Substitutions in a minibinder designed against a DUF2949 domain-containing protein

Target sequence, from a DUF2949 domain-containing protein of Cyanobacteriota: MSTRTKESKFINFLHTEIELTNADIAVALRHKKFDDAPLPMLLWQYGLVNLQQLEQILDWLDEQP

Starting sequence of the 89-residue minibinder: SEKREAQAYELLEGLVNYLANLKKAFDEDPGVNLKALIAALESVIARAEELMELAKRNGVKDPILEASIKTVKEAAEEVREEVVKRYNA

Co-folded model of the target and the binder:
């Protein structure tokens, strides 16, 4: 699965299951320009998701090929 | 579980890298915003506590992981104290 397709699928999951807004995701992506960390790490580190939501994200990532 | 343990190590690596960047900014940038740096270090400390909780809730029994998380938390606390000292000087 290409990096772009996987990222798009992940962002859709963030919208639909985690219920992040476009503004929330944009904040995390802005930080990614300065910190080459995985997006789930940035979401958690900057308080955009709580620990329970982080666990949901990690479970989702494990289910992806 | 084994997958959750691997994920915890990845999150820990992220915190280590972030802490290193914060310390570098403190050491090398005389114009760094000290208030923002304190807040970021407090975030690292809070995330280290959450990572320990994640490991425990998921049945991860890894003394090396636990010791490493504690080390990162303590290092962040030490850097925070150094920044606070400069901020109050």
């Amino acid at each position: 699965m290409s990096t772009r397709t996987k990222e798009s699928k992940f962002i859709n999951f963030l919208h639909t299951e985690i219920e992040l807004t476009n503004a929330d995701i944009a904040v995390a992506l802005r930080h990614k320009k300065f910190d080459d960390a995985p997006l789930p790490m940035l979401l958690w580190q900057y308080g955009l998701v709580n620990l329970q939501q982080l666990e949901q994200i990690l479970d989702w990532l494990d289910e992806q090929p | 579980s084994e997958k959750r343990e691997a994920q915890a190590y990845e999150l820990l690596e992220g915190l280590v890298n972030y802490l290193a960047n914060l310390k570098k900014a403190f050491d090398e940038d005389p114009g760094v915003n000290l208030k923002a740096l304190i807040a970021a270090l407090e975030s690292v400390i809070a995330r280290a506590e959450e990572l320990m909780e994640l490991a425990k809730r998921n049945g991860v029994k890894d003394p090396i992981l636990e010791a490493s998380i504690k080390t990162v938390k303590e290092a962040a606390e030490e850097v925070r104290e150094e920044v606070v000292k400069r901020y109050n000087a």

The site was a helical surface of the target, with hydrophobic M41, W44, L51 and L58 bordered by Q45 and the acidic E55, D59 and D62. From the binder's first helix, K3, R4 and Q7 met the region around target L58 and D62, L11 and L15 rested on M41 and W44, and Y18 lay against Q45. From its second helix, S43 and R47 met Q45, R47 and E50 met W44, E50, E53 and L54 covered target L51, and R57 and N58 reached E55.

All structures and binding effects described here were computed, and none was measured in a laboratory. Each round altered the binder and was compared with the parent sequence, the best design up to that point.

Round 1 combined S43T, L51I and R57I, which amounted to a predicted downgrade to binding. In the parent sequence, S43 hydrogen-bonded to the backbone of target Q45, binder L51 grazed target W44, and R57 formed a salt bridge with target E55. The variant could not be placed reliably on the target. Isoleucine cannot form that salt bridge, a plausible cost, although the three substitutions were not separated.

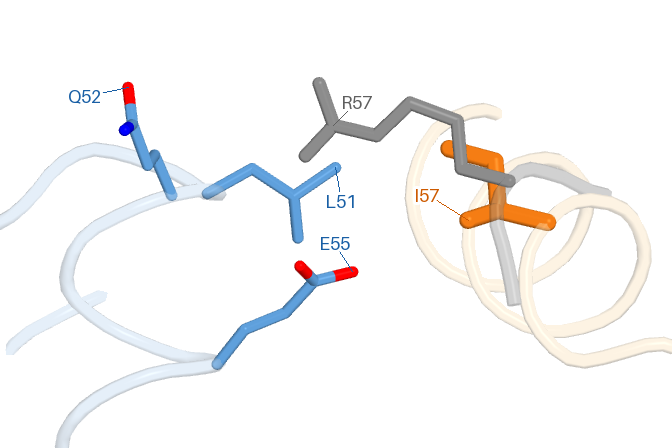
R57I near target L51, Q52 and E55, with the old side chain in gray, the new one in orange and target residues in blue. These views use one predicted model apiece and draw its polar contacts as dashes; the discussion ignores those that don't recur across predictions.

Round 2 introduced S43I, E50N and E53D, and in their presence modelled binding appeared diminished. No dependable arrangement of the complex emerged. Isoleucine lacks the hydroxyl of S43, while the other substitutions shortened two glutamates that had lain against target L51, one of which, E50, also hydrogen-bonded to target W44. Any of these changes could have contributed.

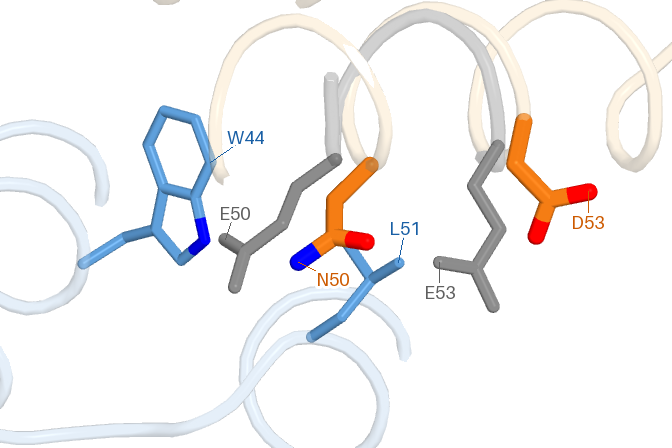
E50N and E53D with target W44 and L51.

In round 3, the R47M and A55V variant was predicted to enhance affinity. R47 had rested on target W44 and Q45, and M47 kept both contacts while adding target M41. A flexible, uncharged side chain may suit this largely hydrophobic patch better than arginine. Position 55 had no stable target contact in either form, but its share of the gain could not be excluded. Binder L15 lost its packing on M41 and W44, and E50 its packing on W44, though its hydrogen bond remained. Both substitutions were carried forward.

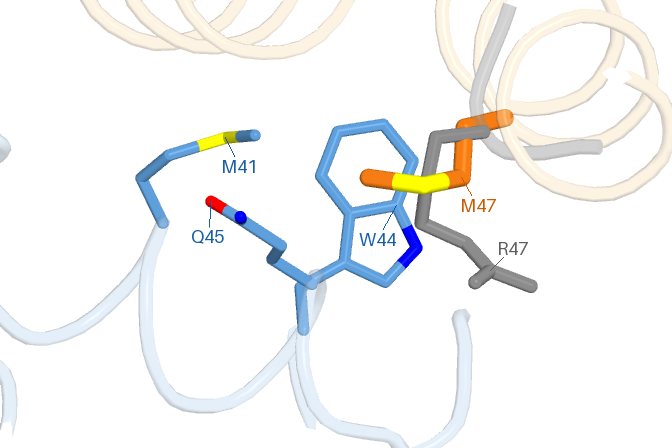
R47M with target M41, W44 and Q45.

Round 4 tested A8L, and the outcome was a computed gain in binding. Neither alanine nor leucine touched the target consistently, so the contacts did not explain the result. Leucine may have helped support the first helix. A8L joined the parent sequence.

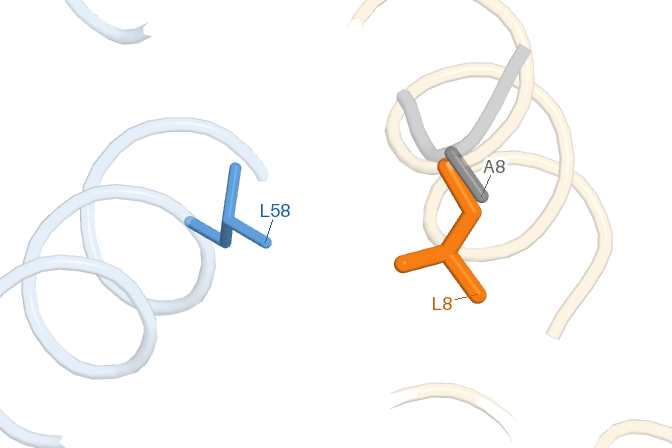
A8L near target L58.

In round 5, the predicted effect of L11D on affinity was strongly detrimental. L11 had been seated against target M41 and W44, and the variant had no reliable binding position. Burying a carboxylate against these side chains would remove it from water without supplying a counter-charge, which probably accounted for the loss.

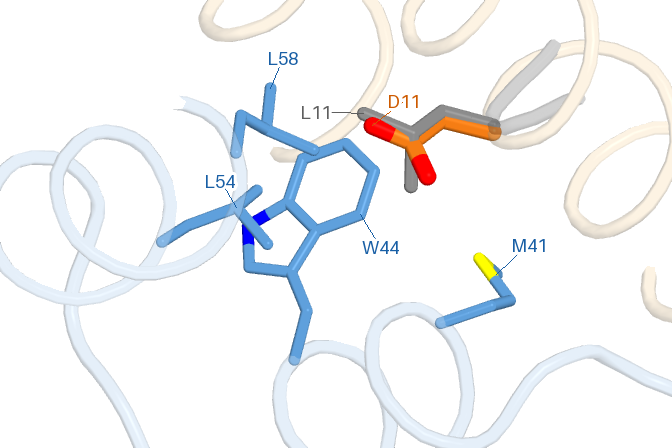
L11D, overlaid on the earlier design's pose, with target M41, W44, L54 and L58.

Round 6 made V60I, a substitution best regarded as neutral for predicted binding. This loop position stayed clear of the target with either residue, consistent with an extra methylene group mattering little. The parent sequence was retained.

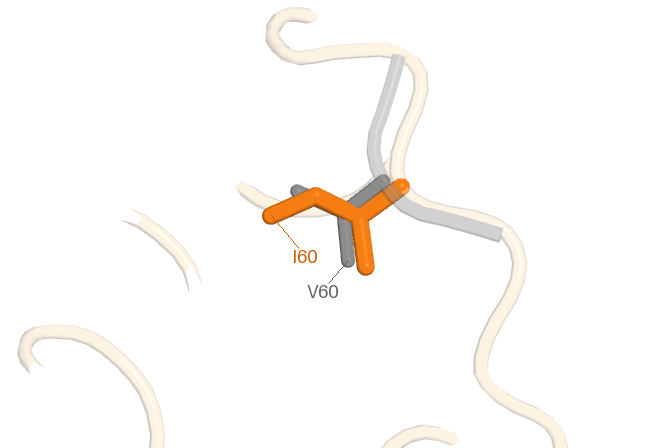
V60I, with no target residue close enough to be drawn.

Round 7 paired K3A with R57Q, and with both present, modelled binding appeared weaker. K3 had lain against target D62, which alanine scarcely reached. The salt bridge from R57 to target E55 gave way to a glancing contact from glutamine. Each substitution removed a positive charge beside an acidic target residue, a likely reason for the decline, but their separate costs were unknown.

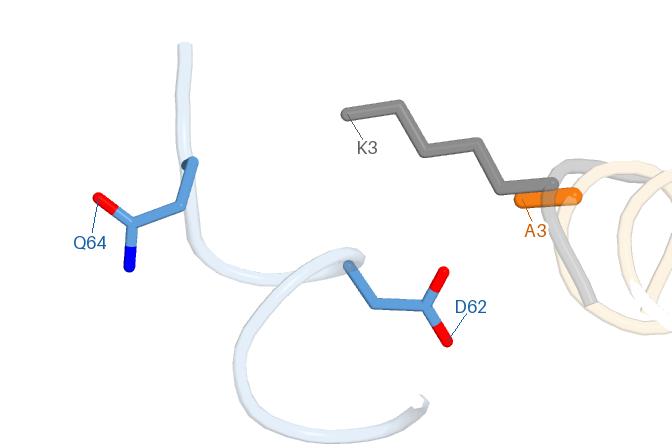
K3A with target D62 and Q64.

The round 8 variant, carrying S1K, R4H and L15W, was predicted to reduce affinity. Position 1 lost its faint contact with target D62. R4 had formed salt bridges with target D59 and D62 and a hydrogen bond to the backbone of L58. Histidine still touched all three and hydrogen-bonded to both aspartates, but the salt bridges and the bond to L58 were gone. W15 packed against target M41 and Q45, where leucine had only brushed M41.

Neighbouring contacts also shifted. Binder L11 left W44 for target P40 and L58, M47 lost target Q45, and Q7 gained target L61 while losing its hydrogen bond to the L58 backbone. The new contacts apparently did not compensate for the lost charge pairing and the rearrangement around W44.

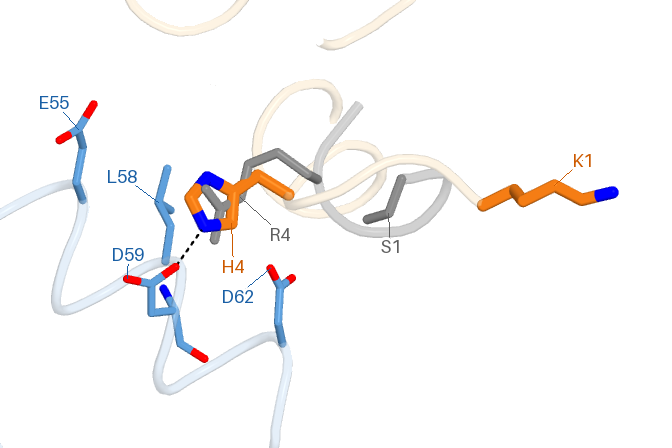
R4H and S1K with target E55, L58, D59 and D62.

Round 9 applied E50N and E53D, this time without S43I, and the outcome was a large predicted loss of binding. N50 touched target W44 and L51 but lacked the hydrogen bond that E50 made to W44. D53 no longer contacted target L51 as E53 had. Elsewhere, binder L11 lost W44, and R4 lost its salt bridge to target D62. Each new side chain was one carbon shorter, suggesting that reach mattered at one or both positions. Keeping the negative charge at position 53 did not preserve its contact.

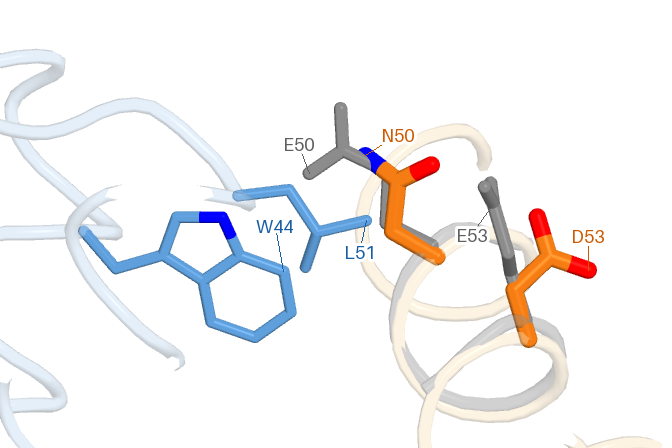
E50N and E53D beside target W44 and L51.

Round 10 combined R4K, L15F and E53D, with a severely detrimental effect on computed affinity. The complex could not be modelled with confidence. Lysine kept the charge of R4 but not the guanidinium group, which can serve several partners at once, here target L58, D59 and D62. Phenylalanine added bulk beside target M41, and aspartate again shortened the side chain facing target L51. No single cause could be assigned.

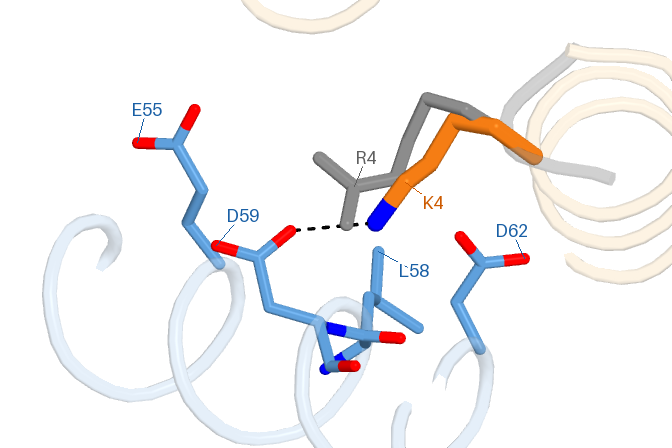
R4K with target E55, L58, D59 and D62.

Round 11 tested Q7K, which ranked as a predicted upgrade to binding. Q7 had packed on target L58 and hydrogen-bonded to its backbone. Lysine gave up that bond, but lay across target L58, L61 and D62 and formed a salt bridge with D62. Binder K3 also gained a hydrogen bond to the backbone of target Q64. Lysine seemed well matched to this spot, offering a hydrocarbon stem to the leucines and a positive tip to the aspartate. Q7K was carried forward.

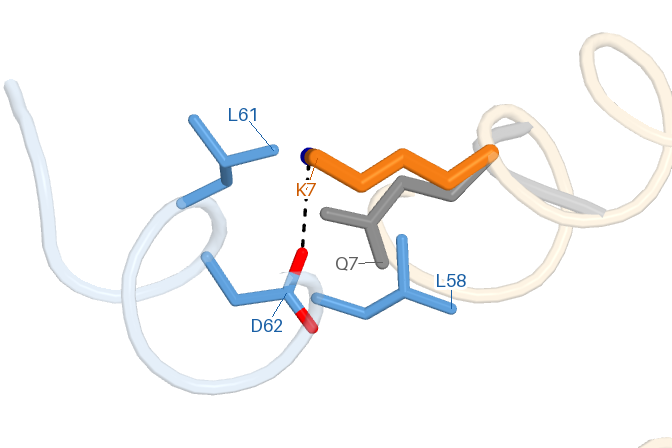
Q7K with target L58, L61 and D62.

Round 12 introduced E50R, and in its presence modelled binding appeared greatly diminished. E50 had hydrogen-bonded to target W44 and rested on target L51, whereas the variant found no dependable placement. Glutamate can accept a hydrogen bond from the tryptophan ring NH, which the arginine side chain cannot. The positive charges that suited the target's acidic edge thus did not seem to suit this position.

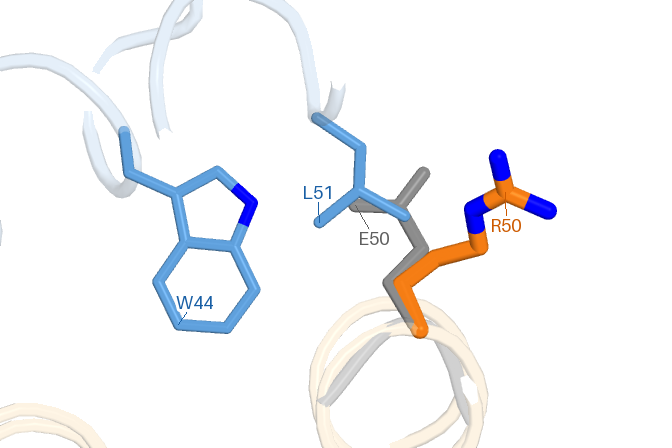
E50R, overlaid on the earlier design's pose, with target W44 and L51.

In round 13, the K24E variant was predicted to be affinity-neutral. This position on the first helix had no lasting target contact before or after, which probably explained why a charge reversal was tolerated. The substitution was not kept.

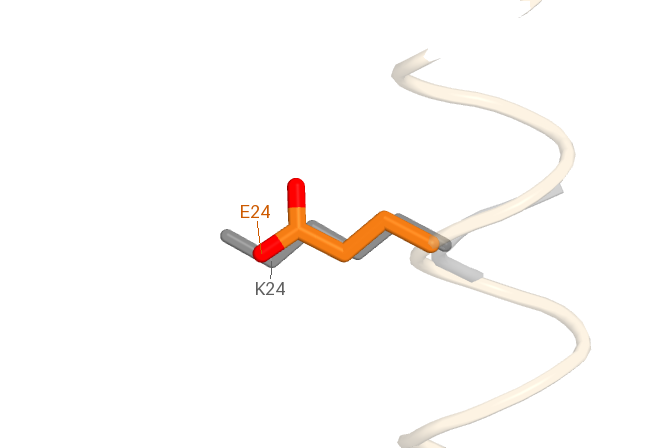
K24E, with no target residue near enough to be shown.

Round 14 tested L11F, and the outcome was a steep loss of predicted binding. No trustworthy complex was obtained. Phenylalanine is hydrophobic like leucine, but its larger, rigid ring may not have fitted against target M41 and W44. Together with L11D, this suggested that the position depended on shape as well as nonpolar character.

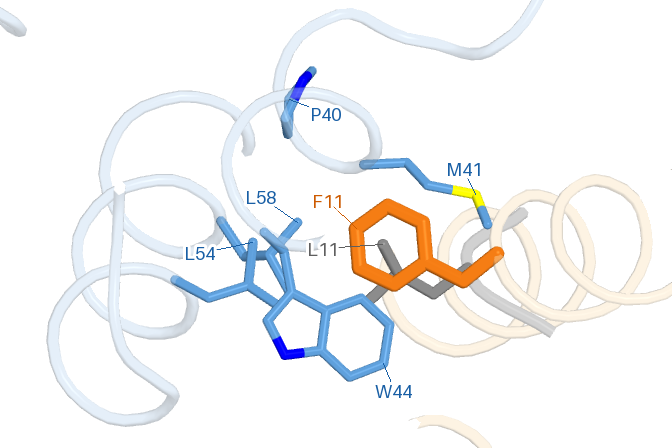
L11F with target P40, M41, W44, L54 and L58.

In round 15, the expected effect of K7R with E53N on affinity was detrimental. R7 kept the packing on target L58 and L61 and the salt bridge with D62, and added a hydrogen bond to the L61 backbone, although it no longer packed on D62. E53 had only grazed target L51 in this parent sequence, and N53 made no stable contact. Binder L11 again lost target W44, as in rounds 8 and 9. That loss may have outweighed the added bond, but could not be traced to either substitution.

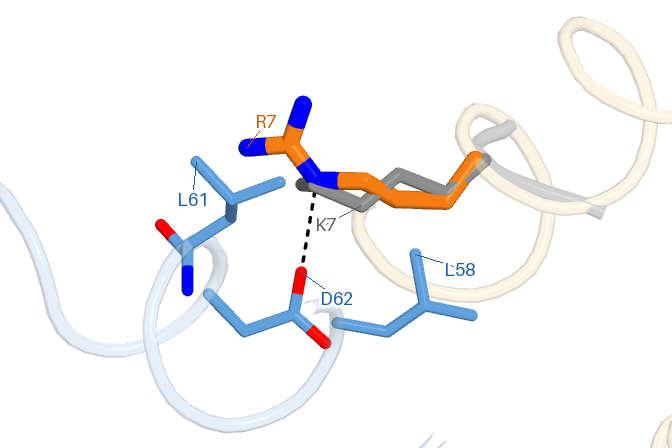
K7R with target L58, L61 and D62.

Round 16 combined L11I, M47I and E50D, a major downgrade to predicted binding. The variant could not be positioned reliably. All three original residues had contacted target W44, with L11 also touching M41, M47 touching Q45 and E50 touching L51. Although the replacements were chemically conservative, isoleucine branches closer to the backbone and aspartate is shorter than glutamate, so together they may have spoiled the fit around the tryptophan.

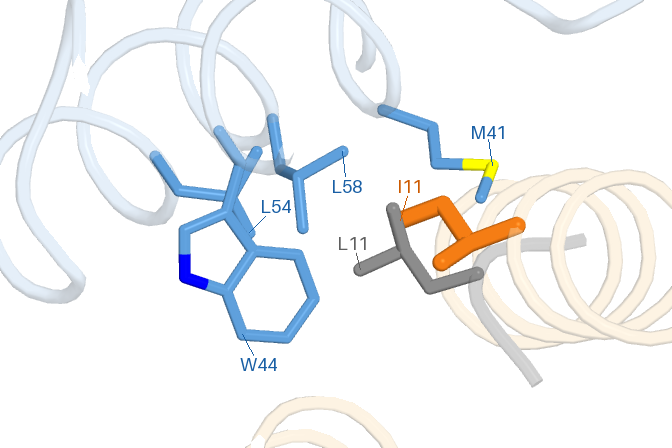
L11I with target M41, W44, L54 and L58.

Round 17 introduced K3G, K7M and L11S, and with these present, computed binding appeared much weaker. No credible binding arrangement emerged. K3 had hydrogen-bonded to the backbone of target D62 and Q64, K7 had paired with D62, and L11 had covered M41 and W44. The variant removed two positive charges and put a small polar residue on the hydrophobic patch. Given rounds 5 and 14, L11S was a likely contributor, though it was not isolated.

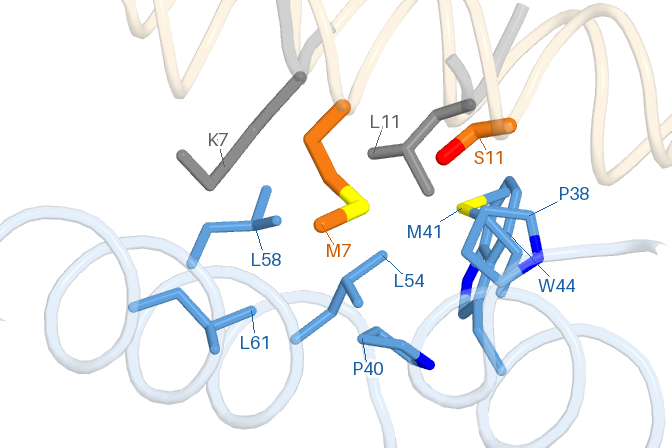
K7M and L11S with target P38, P40, M41, W44, L54, L58 and L61.

The round 18 variant, carrying N33S, M52R and N58S, was predicted to increase affinity. Positions 33 and 52 had no stable target contact before or after, and serine at position 58 gave up the marginal contact of asparagine with target E55. Binder L54 gained packing against target L54 and L58, while K7 stopped packing on target D62 but kept the salt bridge. A smaller residue one helical turn away may have let binder L54 settle closer, although none of the substitutions could be credited individually. All three were kept.

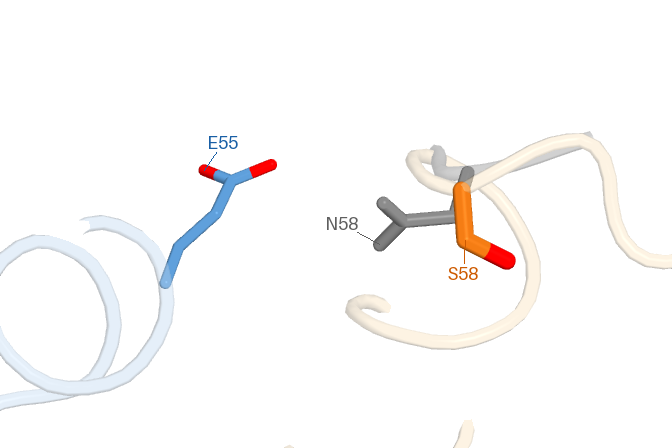
N58S with target E55.

The round 18 design was the best overall. It carried Q7K, A8L, N33S, R47M, M52R, A55V and N58S, had a confidently modelled interface, and was predicted to bind far better than the starting design.

Final sequence: SEKREAKLYELLEGLVNYLANLKKAFDEDPGVSLKALIAALESVIAMAEELRELVKRSGVKDPILEASIKTVKEAAEEVREEVVKRYNA

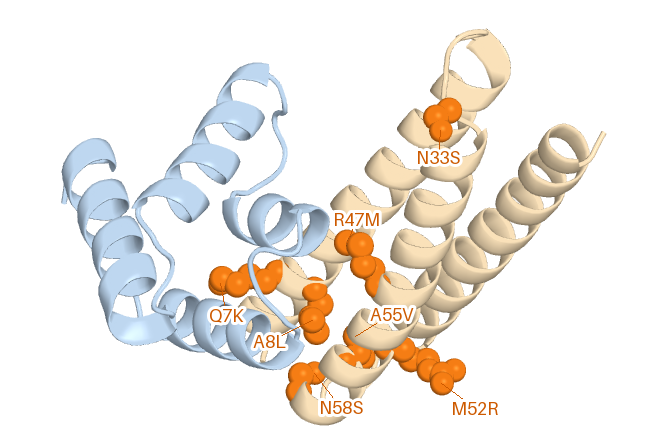
The final complex, with the target in pale blue, the binder in pale orange and side chains that differ from the start as orange spheres.

The predictions favored a closely fitted hydrophobic centre, with binder L11 on target M41 and W44, M47 on W44 and Q45, and binder L54 against target L51, L54, E55 and L58. Y18 covered Q45, and E50 supplied a hydrogen bond to W44. Along the target's acidic edge they favored long, positive side chains: K3 at D62 and Q64, R4 at D59 and D62, K7 across L58, L61 and D62, and R57 at E55. The clearest changes to avoid were a charged or aromatic residue at position 11 and a charge reversal at position 50, each tested alone. Evidence from combined substitutions also argued against shortening E50 or E53, replacing R4, placing an aromatic residue at position 15, or removing the positive charges at positions 3 and 57.